# Minibinder variants against a mycobacterial methyltransferase

The target was an S-adenosyl-L-methionine-dependent methyltransferase from Mycobacterium.

Target sequence: MRTEGDSWDITTSVGSTALFVATARALEAQKSDPLVVDPYAEAFCRAVGGSWADVLDGKLPDHKLKSTDFGEHFVNFQGARTKYFDEYFRRAAAAGARQVVILAAGLDSRAYRLPWPDGTTVFELDRPQVLDFVARGARQPRCPTARPAPRDRRRPA

Starting binder: MKLTVRATRPSDLTITPDGDDIEVVNPDPNRTVILFDPDGNPVFEIDEPADVTVTIEDGDVTFTRH

The two are predicted to dock like this:
């Protein structure tokens, strides 16, 4: 039997729903007039590879996210939702919020891509393997503003 | 559920996962803390010192302020 440590798989850890949503964010970013650009979503999809990367390259025209009814609406929805919450975070920060907790963060990129004011702490909660995967993806060359590697599971001082 | 907490910088806010519960203790009277649902909805905001238990069970998230 293979051990989890030697055969860890991000798809098993975050589930296909998280990858499906991240792919939608990446497809939104590919538009000529995107509502929001999340370059980390593309990096995550390509790090997983397979159909998640192939759909971004136009190799799967029959993919659910490429359909003119469901796929178009889902991508638009995820783009609008991402933009809405990015704006929400900006308003919260302007109102003085400096501590943000993201529960079951999954493939969320906000800790790495949003322009947090100085002194802001963003906490991400998930399995350590998921957090490590996201941190590695955020350090890729096409994400030049990536944050440093995550710390171990410890309380802040 | 085995959750790890990672932070982008040091903070006085204490987050302690314990089984299905996550205890959030914010000791700073002037700091604002926002707890966000992974589905993207802002779920709970704290604008004063607080001890909050977040319970995640079968996808349901419940907040208990002490």
């Amino acid at each position: 039997m293979r051990t989890e440590g030697d055969s860890w798989d991000i798809t098993t850890s975050v589930g296909s729903t998280a990858l499906f949503v991240a792919t939608a964010r990446a497809l939104e970013a590919q538009k000529s007039d995107p509502l929001v650009v999340d370059p980390y979503a593309e990096a995550f999809c390509r790090a997983v590879g397979g159909s998640w990367a192939d759909v971004l390259d136009g190799k799967l025209p029959d993919h659910k996210l490429k359909s003119t009814d469901f796929g178009e609406h889902f991508v638009n929805f995820q783009g609008a939702r991402t933009k809405y919450f990015d704006e929400y975070f900006r308003r919260a920060a302007a109102a003085g919020a400096r501590q943000v907790v993201i529960l079951a963060a999954g493939l969320d990129s906000r800790a790495y891509r949003l322009p947090w004011p100085d002194g802001t702490t963003v906490f991400e909660l998930d399995r350590p393997q998921v957090l490590d995967f996201v941190a590695r993806g955020a350090r890729q060359p096409r994400c030049p503003t990536a944050r440093p590697a995550p710390r171990d599971r410890r309380r802040p001082a | 559920m085995k959750l790890t907490v990672r932070a982008t910088r040091p903070s006085d806010l204490t987050i302690t996962p314990d089984g299905d519960d996550i205890e959030v203790v914010n000791p700073d009277p002037n700091r604002t803390v926002i707890l966000f649902d992974p589905d993207g909805n802002p779920v709970f905001e704290i604008d004063e010192p607080a001890d909050v238990t977040v319970t995640i069970e079968d996808g349901d998230v419940t907040f208990t302020r002490h």

All structures and binding outcomes here are computational predictions, not measurements.

## The loop near target Q99 and the flanking strands

The first variant, S11A, changed a binder loop serine that hydrogen-bonded to target Q99 and lay against T121 and F123. It was predicted to be strongly deleterious and was dropped. No reliable bound arrangement emerged, so the serine's hydroxyl may have helped anchor the loop.

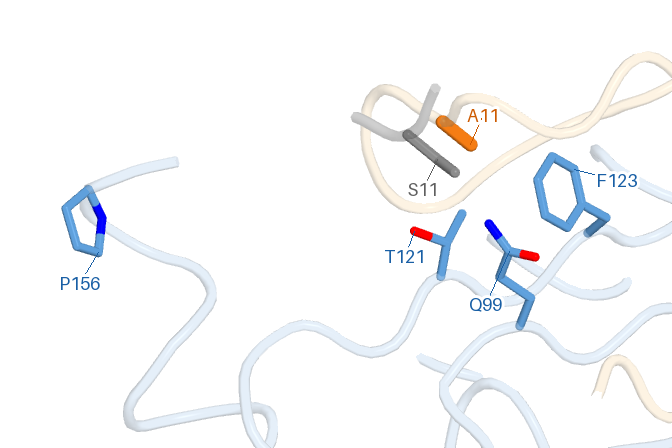
S11A near Q99, T121 and F123, with the old side chain gray, the new one orange and target residues blue. The close-ups each come from a single predicted structure, whose polar contacts are dashed; only those that persist from model to model count as bonds in the text.

L35F replaced a strand leucine that touched target V101. This variant outperformed the start in silico and became the working design. The phenylalanine reached both target V101 and L103, and binder V54 also met L103, suggesting fuller coverage of this hydrophobic patch.

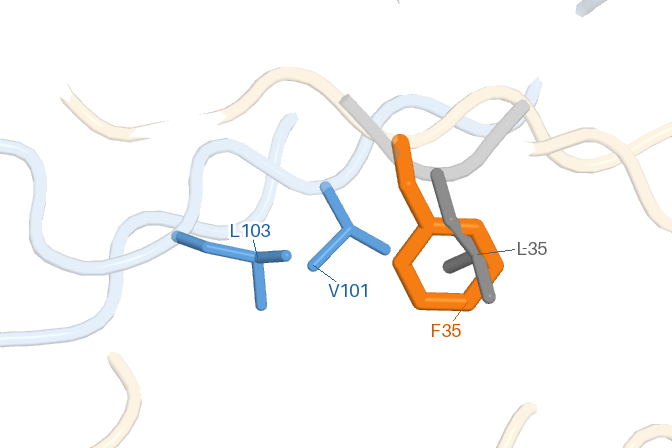
L35F beside target V101 and L103.

A7L enlarged a strand alanine resting on target F123. The variant was expected to be a much weaker binder and was discarded. Leucine touched target T121 as well as F123, so lost contact was no explanation; its bulk may have strained the pairing between binder and target strands.

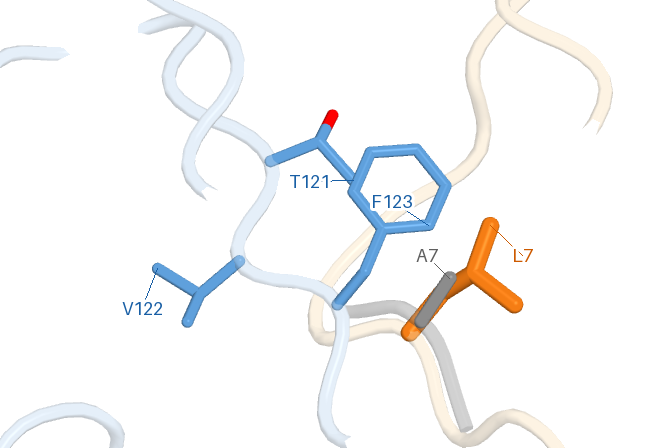
A7L with target T121, V122 and F123.

F36V changed a strand residue whose backbone paired with target V101 and L103 and whose ring contacted Y88, V100, I102 and R110. The predicted benefit was large, and the change joined the working design. Valine kept the backbone bonds and sat against target F89 and I102, while binder I34 gained target Y88 and binder P42 gained F89. A compact side chain probably let its neighbors settle against the helix.

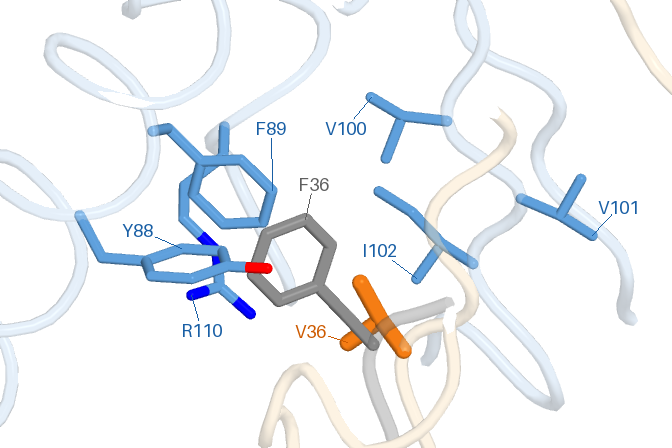
F36V among target Y88, F89, V100, I102 and R110.

R31K swapped a loop arginine lying against target Q99. It was predicted to be neutral and was not kept. Lysine only grazed Q99, which suggested that the arginine's contact contributed little.

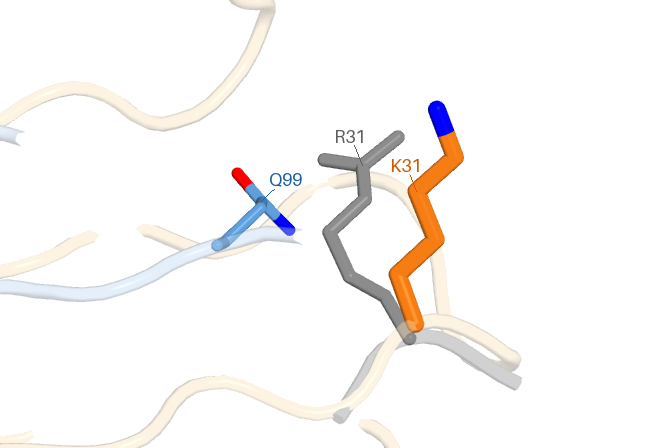
R31K next to target Q99.

T4Q altered a strand threonine that paired with the backbone of target D126 and touched P128 and L131. In silico the variant was level with the working design, so threonine stayed. Glutamine made the same contacts, consistent with a position that relied mainly on its backbone.

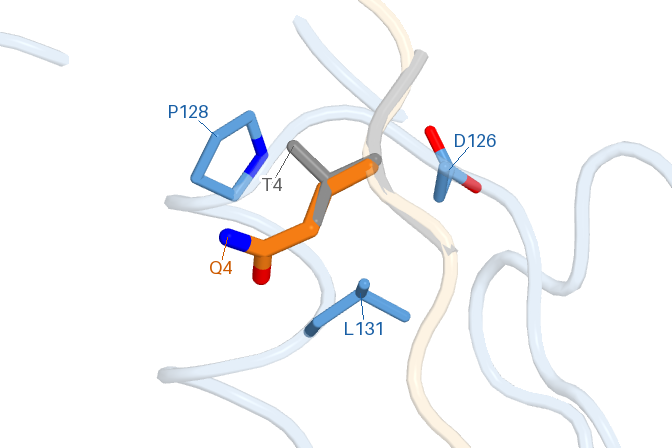
T4Q with target D126, P128 and L131.

R9K, F35I and P38N came together. Binder R9 had lain along target G119, T120 and T121, F35 on V101, and loop residue P38 on A104. The combination underperformed badly in silico and was rejected. Isoleucine reached target V101 and L103, but lysine and asparagine barely met the target, and binder F63 lost L103. Looser loop contacts may have mattered, though no change was isolated.

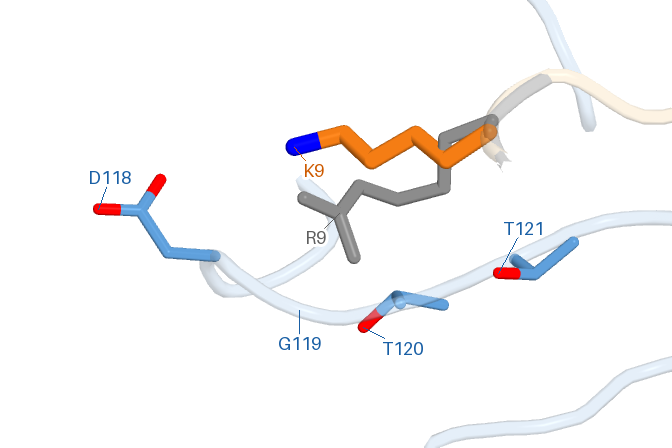
R9K alongside target D118, G119, T120 and T121.

## The helix face and the strand edges

V36W replaced the valine against target F89 and I102. A much weaker binder was predicted, and valine was retained. Tryptophan added target F85, D108 and R110, but binder I34 lost Y88, P42 lost F89, and G40 lost its backbone bond to R110. Like phenylalanine, the large ring seemed to displace its neighbors.

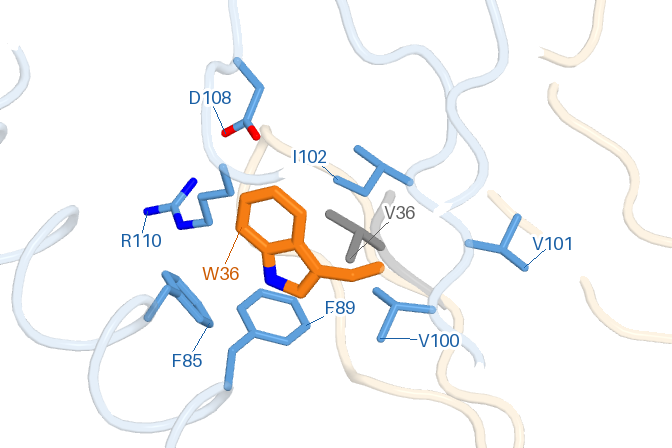
V36W among target F85, F89, I102, D108 and R110.

The next variant combined L3Y, R6K and T55V. Binder L3 had touched target D126; R6 had paired with the backbone of E124, touched L131 and formed a salt bridge with D132; T55 had no steady contact. Expected to be a stronger binder, it became the working design. Tyrosine spread over target A104, L125 and D126, lysine gave up the salt bridge, V55 stayed off the target, and binder I56 gained L103. Added packing was a plausible cause, but the credit could not be divided.

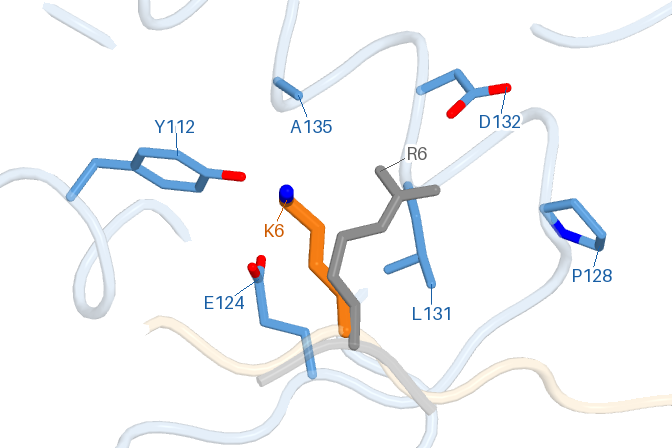
R6K near target E124, L131 and D132.

K6L changed the new lysine, which paired with target E124 and touched L131. The predicted effect was negligible, and lysine stayed. Leucine preserved both interactions, so a positive charge appeared unnecessary here.

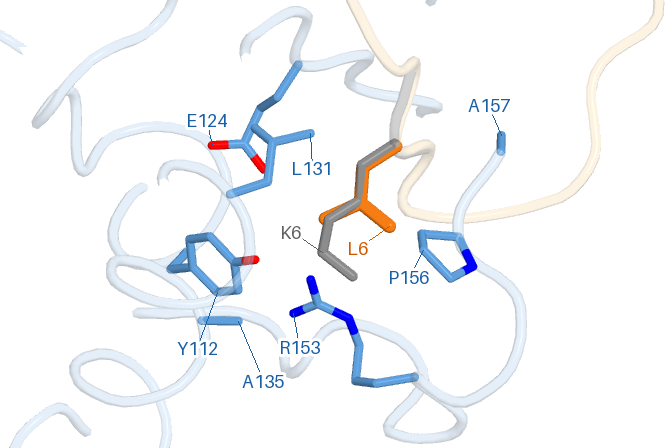
K6L near target E124, L131 and A135.

I34T changed a strand isoleucine that contacted target Y88 and A97 and paired with the backbone of Q99 and V101. It was predicted to be deleterious and was set aside. Threonine kept the pairing but lost both packing contacts, probably being too short and polar for that surface.

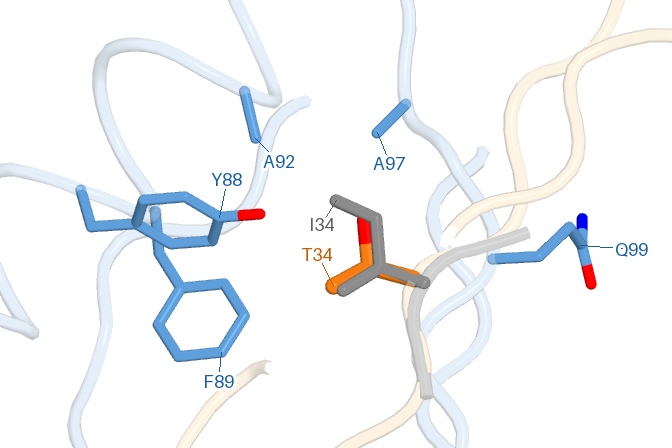
I34T with target Y88, A92, A97 and Q99.

K6N, A7Y and P42F were tried jointly. Binder K6 had sat at target E124 and L131, A7 on F123, and loop residue P42 against the helix aromatics F85, Y88 and F89. The variant fell far behind in silico and was dropped. Asparagine added target R151, and tyrosine reached R155 and hydrogen-bonded to D152, but F42 had no steady contact. Bulk at position 7 or loss of the proline's packing could each have contributed.

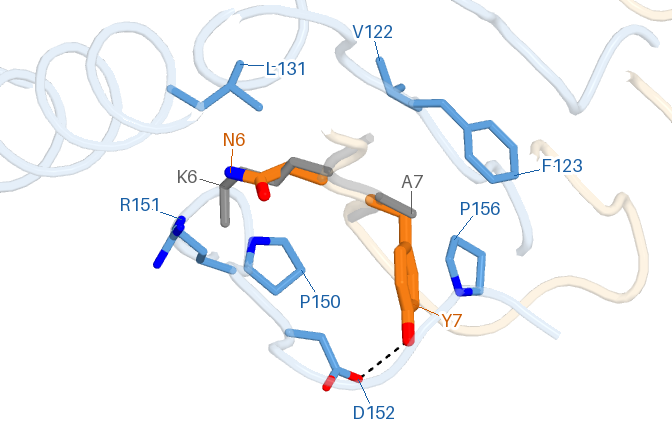
K6N and A7Y near target F123, L131, R151 and D152.

R9L, V36D and D58G changed the arginine along target G119 to T121, the valine on F89 and I102, and a loop aspartate without steady contact. Together they were predicted to be highly deleterious and were not adopted. Leucine lost target T120, and G58 remained uninvolved. Binder D36 formed a salt bridge with target R110 but lost I102, while binder G40 lost its bond to R110. Placing a charge in a hydrophobic site was one likely cost.

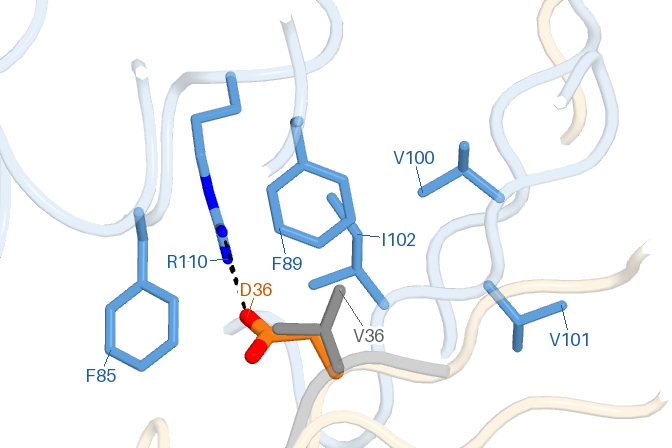
V36D among target F89, I102 and R110.

## The binder's loops and their neighboring strands

Y3M, R9I and S11A formed the next variant. Binder Y3 had covered target A104, L125 and D126, R9 had followed G119 to T121, and S11 had hydrogen-bonded to Q99. It was expected to bind far more weakly and was discarded. Methionine kept the tyrosine's contacts, while isoleucine touched target T120 and made a backbone bond to T121. Alanine lost the Q99 bond, and binder T8 lost some contact with target V122. S11A was a reasonable suspect, given its earlier result alone.

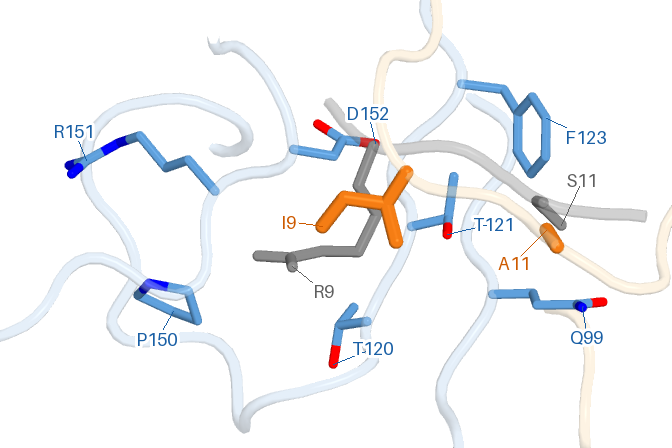
R9I and S11A near target Q99, T120, T121 and F123.

A7G removed the methyl group resting on target F123. It was predicted to be neutral, and alanine stayed. Glycine only brushed target T121 to F123, suggesting that smallness mattered more here than packing.

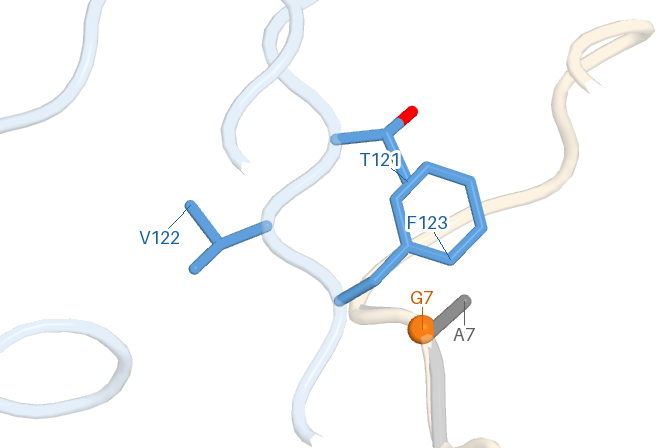
A7G with target T121, V122 and F123.

F35L, D39H and P42A changed the phenylalanine on target V101, a loop aspartate whose backbone bonded to R81, and the proline on F85, Y88 and F89. The set underperformed by a wide margin in silico and was rejected. Leucine and histidine kept those contacts, but alanine lost target F89 and binder F63 lost L103. Thinner hydrophobic packing at both sites may have been responsible.

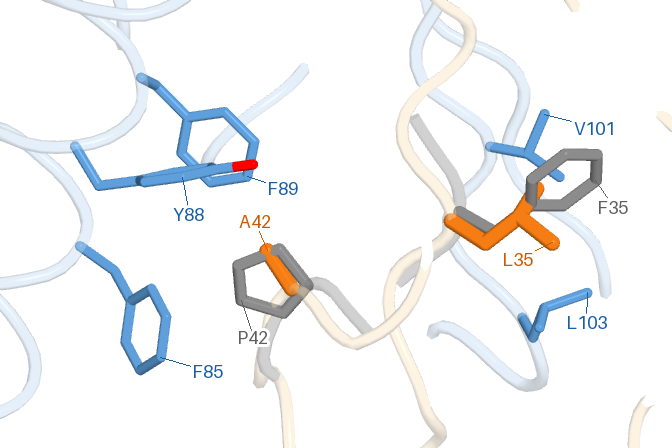
P42A and F35L with target F85, Y88, F89, V101 and L103.

K6R, V33Q and D58S altered the lysine at target E124 and L131, a strand valine against Q99, and the aspartate away from the interface. A weaker binder was expected, so the working design stood. Arginine restored the salt bridge to target D132, glutamine hydrogen-bonded to Q99, and serine made no steady contact. These gains did not explain the decline.

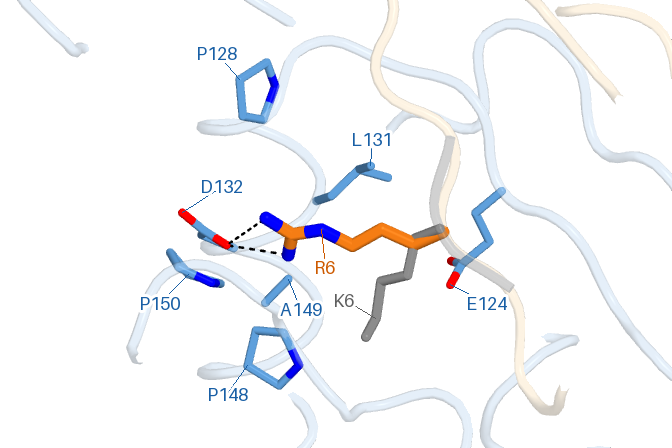
K6R near target E124, L131 and D132.

P42K replaced the proline against target F85, Y88 and F89. The predicted harm was large, and proline was retained. Lysine scarcely reached F85, binder N41 lost that residue, and binder G40 lost its bond to target R110. Proline probably both shaped the loop and offered a compact nonpolar face to the aromatics.

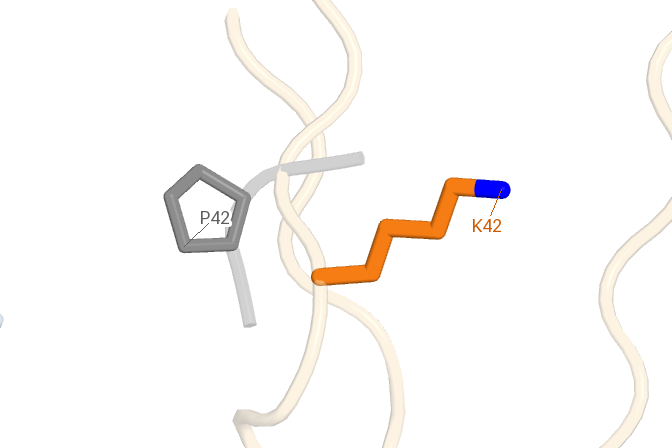
P42K, with the old binder laid onto the new pose and no target residue close enough to draw.

K6M, I22T and I34V changed the lysine at target E124 and L131, a strand isoleucine on L125, and the isoleucine on Y88 and A97. This variant underperformed in silico and was not kept. Methionine and threonine preserved their positions' contacts, but binder T4 lost target L131 and valine lost Y88 and A97. That echoed I34T, hinting that position 34 needed isoleucine's reach.

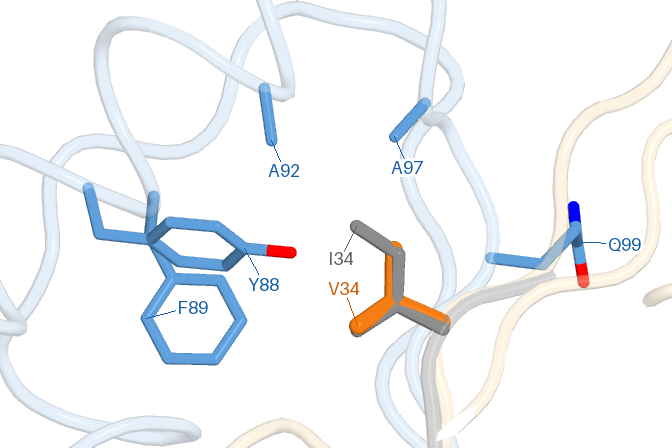
I34V with target Y88, A92, A97 and Q99.

## What the predictions favor

The best design carried L3Y, R6K, L35F, F36V and T55V, and was expected to be a much stronger binder than the start.

Final binder: MKYTVKATRPSDLTITPDGDDIEVVNPDPNRTVIFVDPDGNPVFEIDEPADVTVVIEDGDVTFTRH

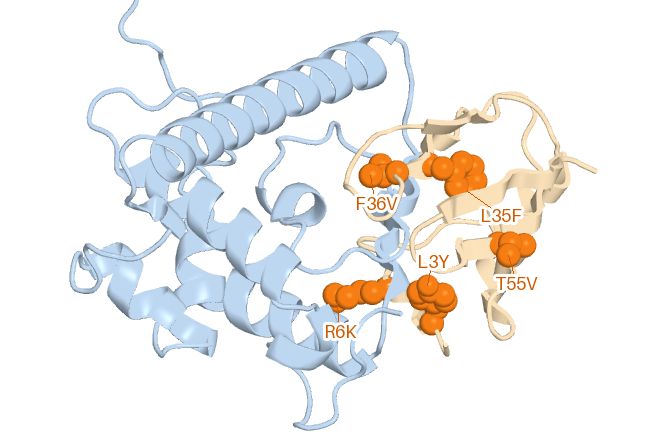
The final complex, with the target pale blue, the binder pale orange and the changed side chains as orange spheres.

The predictions favor a binder that pairs its backbone with exposed target strands: binder positions 4, 6 and 8 with target D126, E124 and V122, and positions 34 and 36 with Q99, V101 and L103. Around that pairing, they favor closely fitted nonpolar side chains: isoleucine at 34 for target Y88 and A97, phenylalanine at 35 for the V101 and L103 patch, valine at 36 for F89 and I102, and proline at 42 for the helix aromatics. Position 7 should stay small, and position 11 should keep its serine for target Q99. Tyrosine at 3 and arginine at 9 are reasonable to retain, though neither was tested alone, while positions 4, 6 and 31 tolerated substitution.

The predictions disfavor large rings at 36, bulk at 7, shorter side chains at 34 and replacing P42. Added salt bridges did not rescue the variants that carried them, so fit appears to matter more than extra contacts.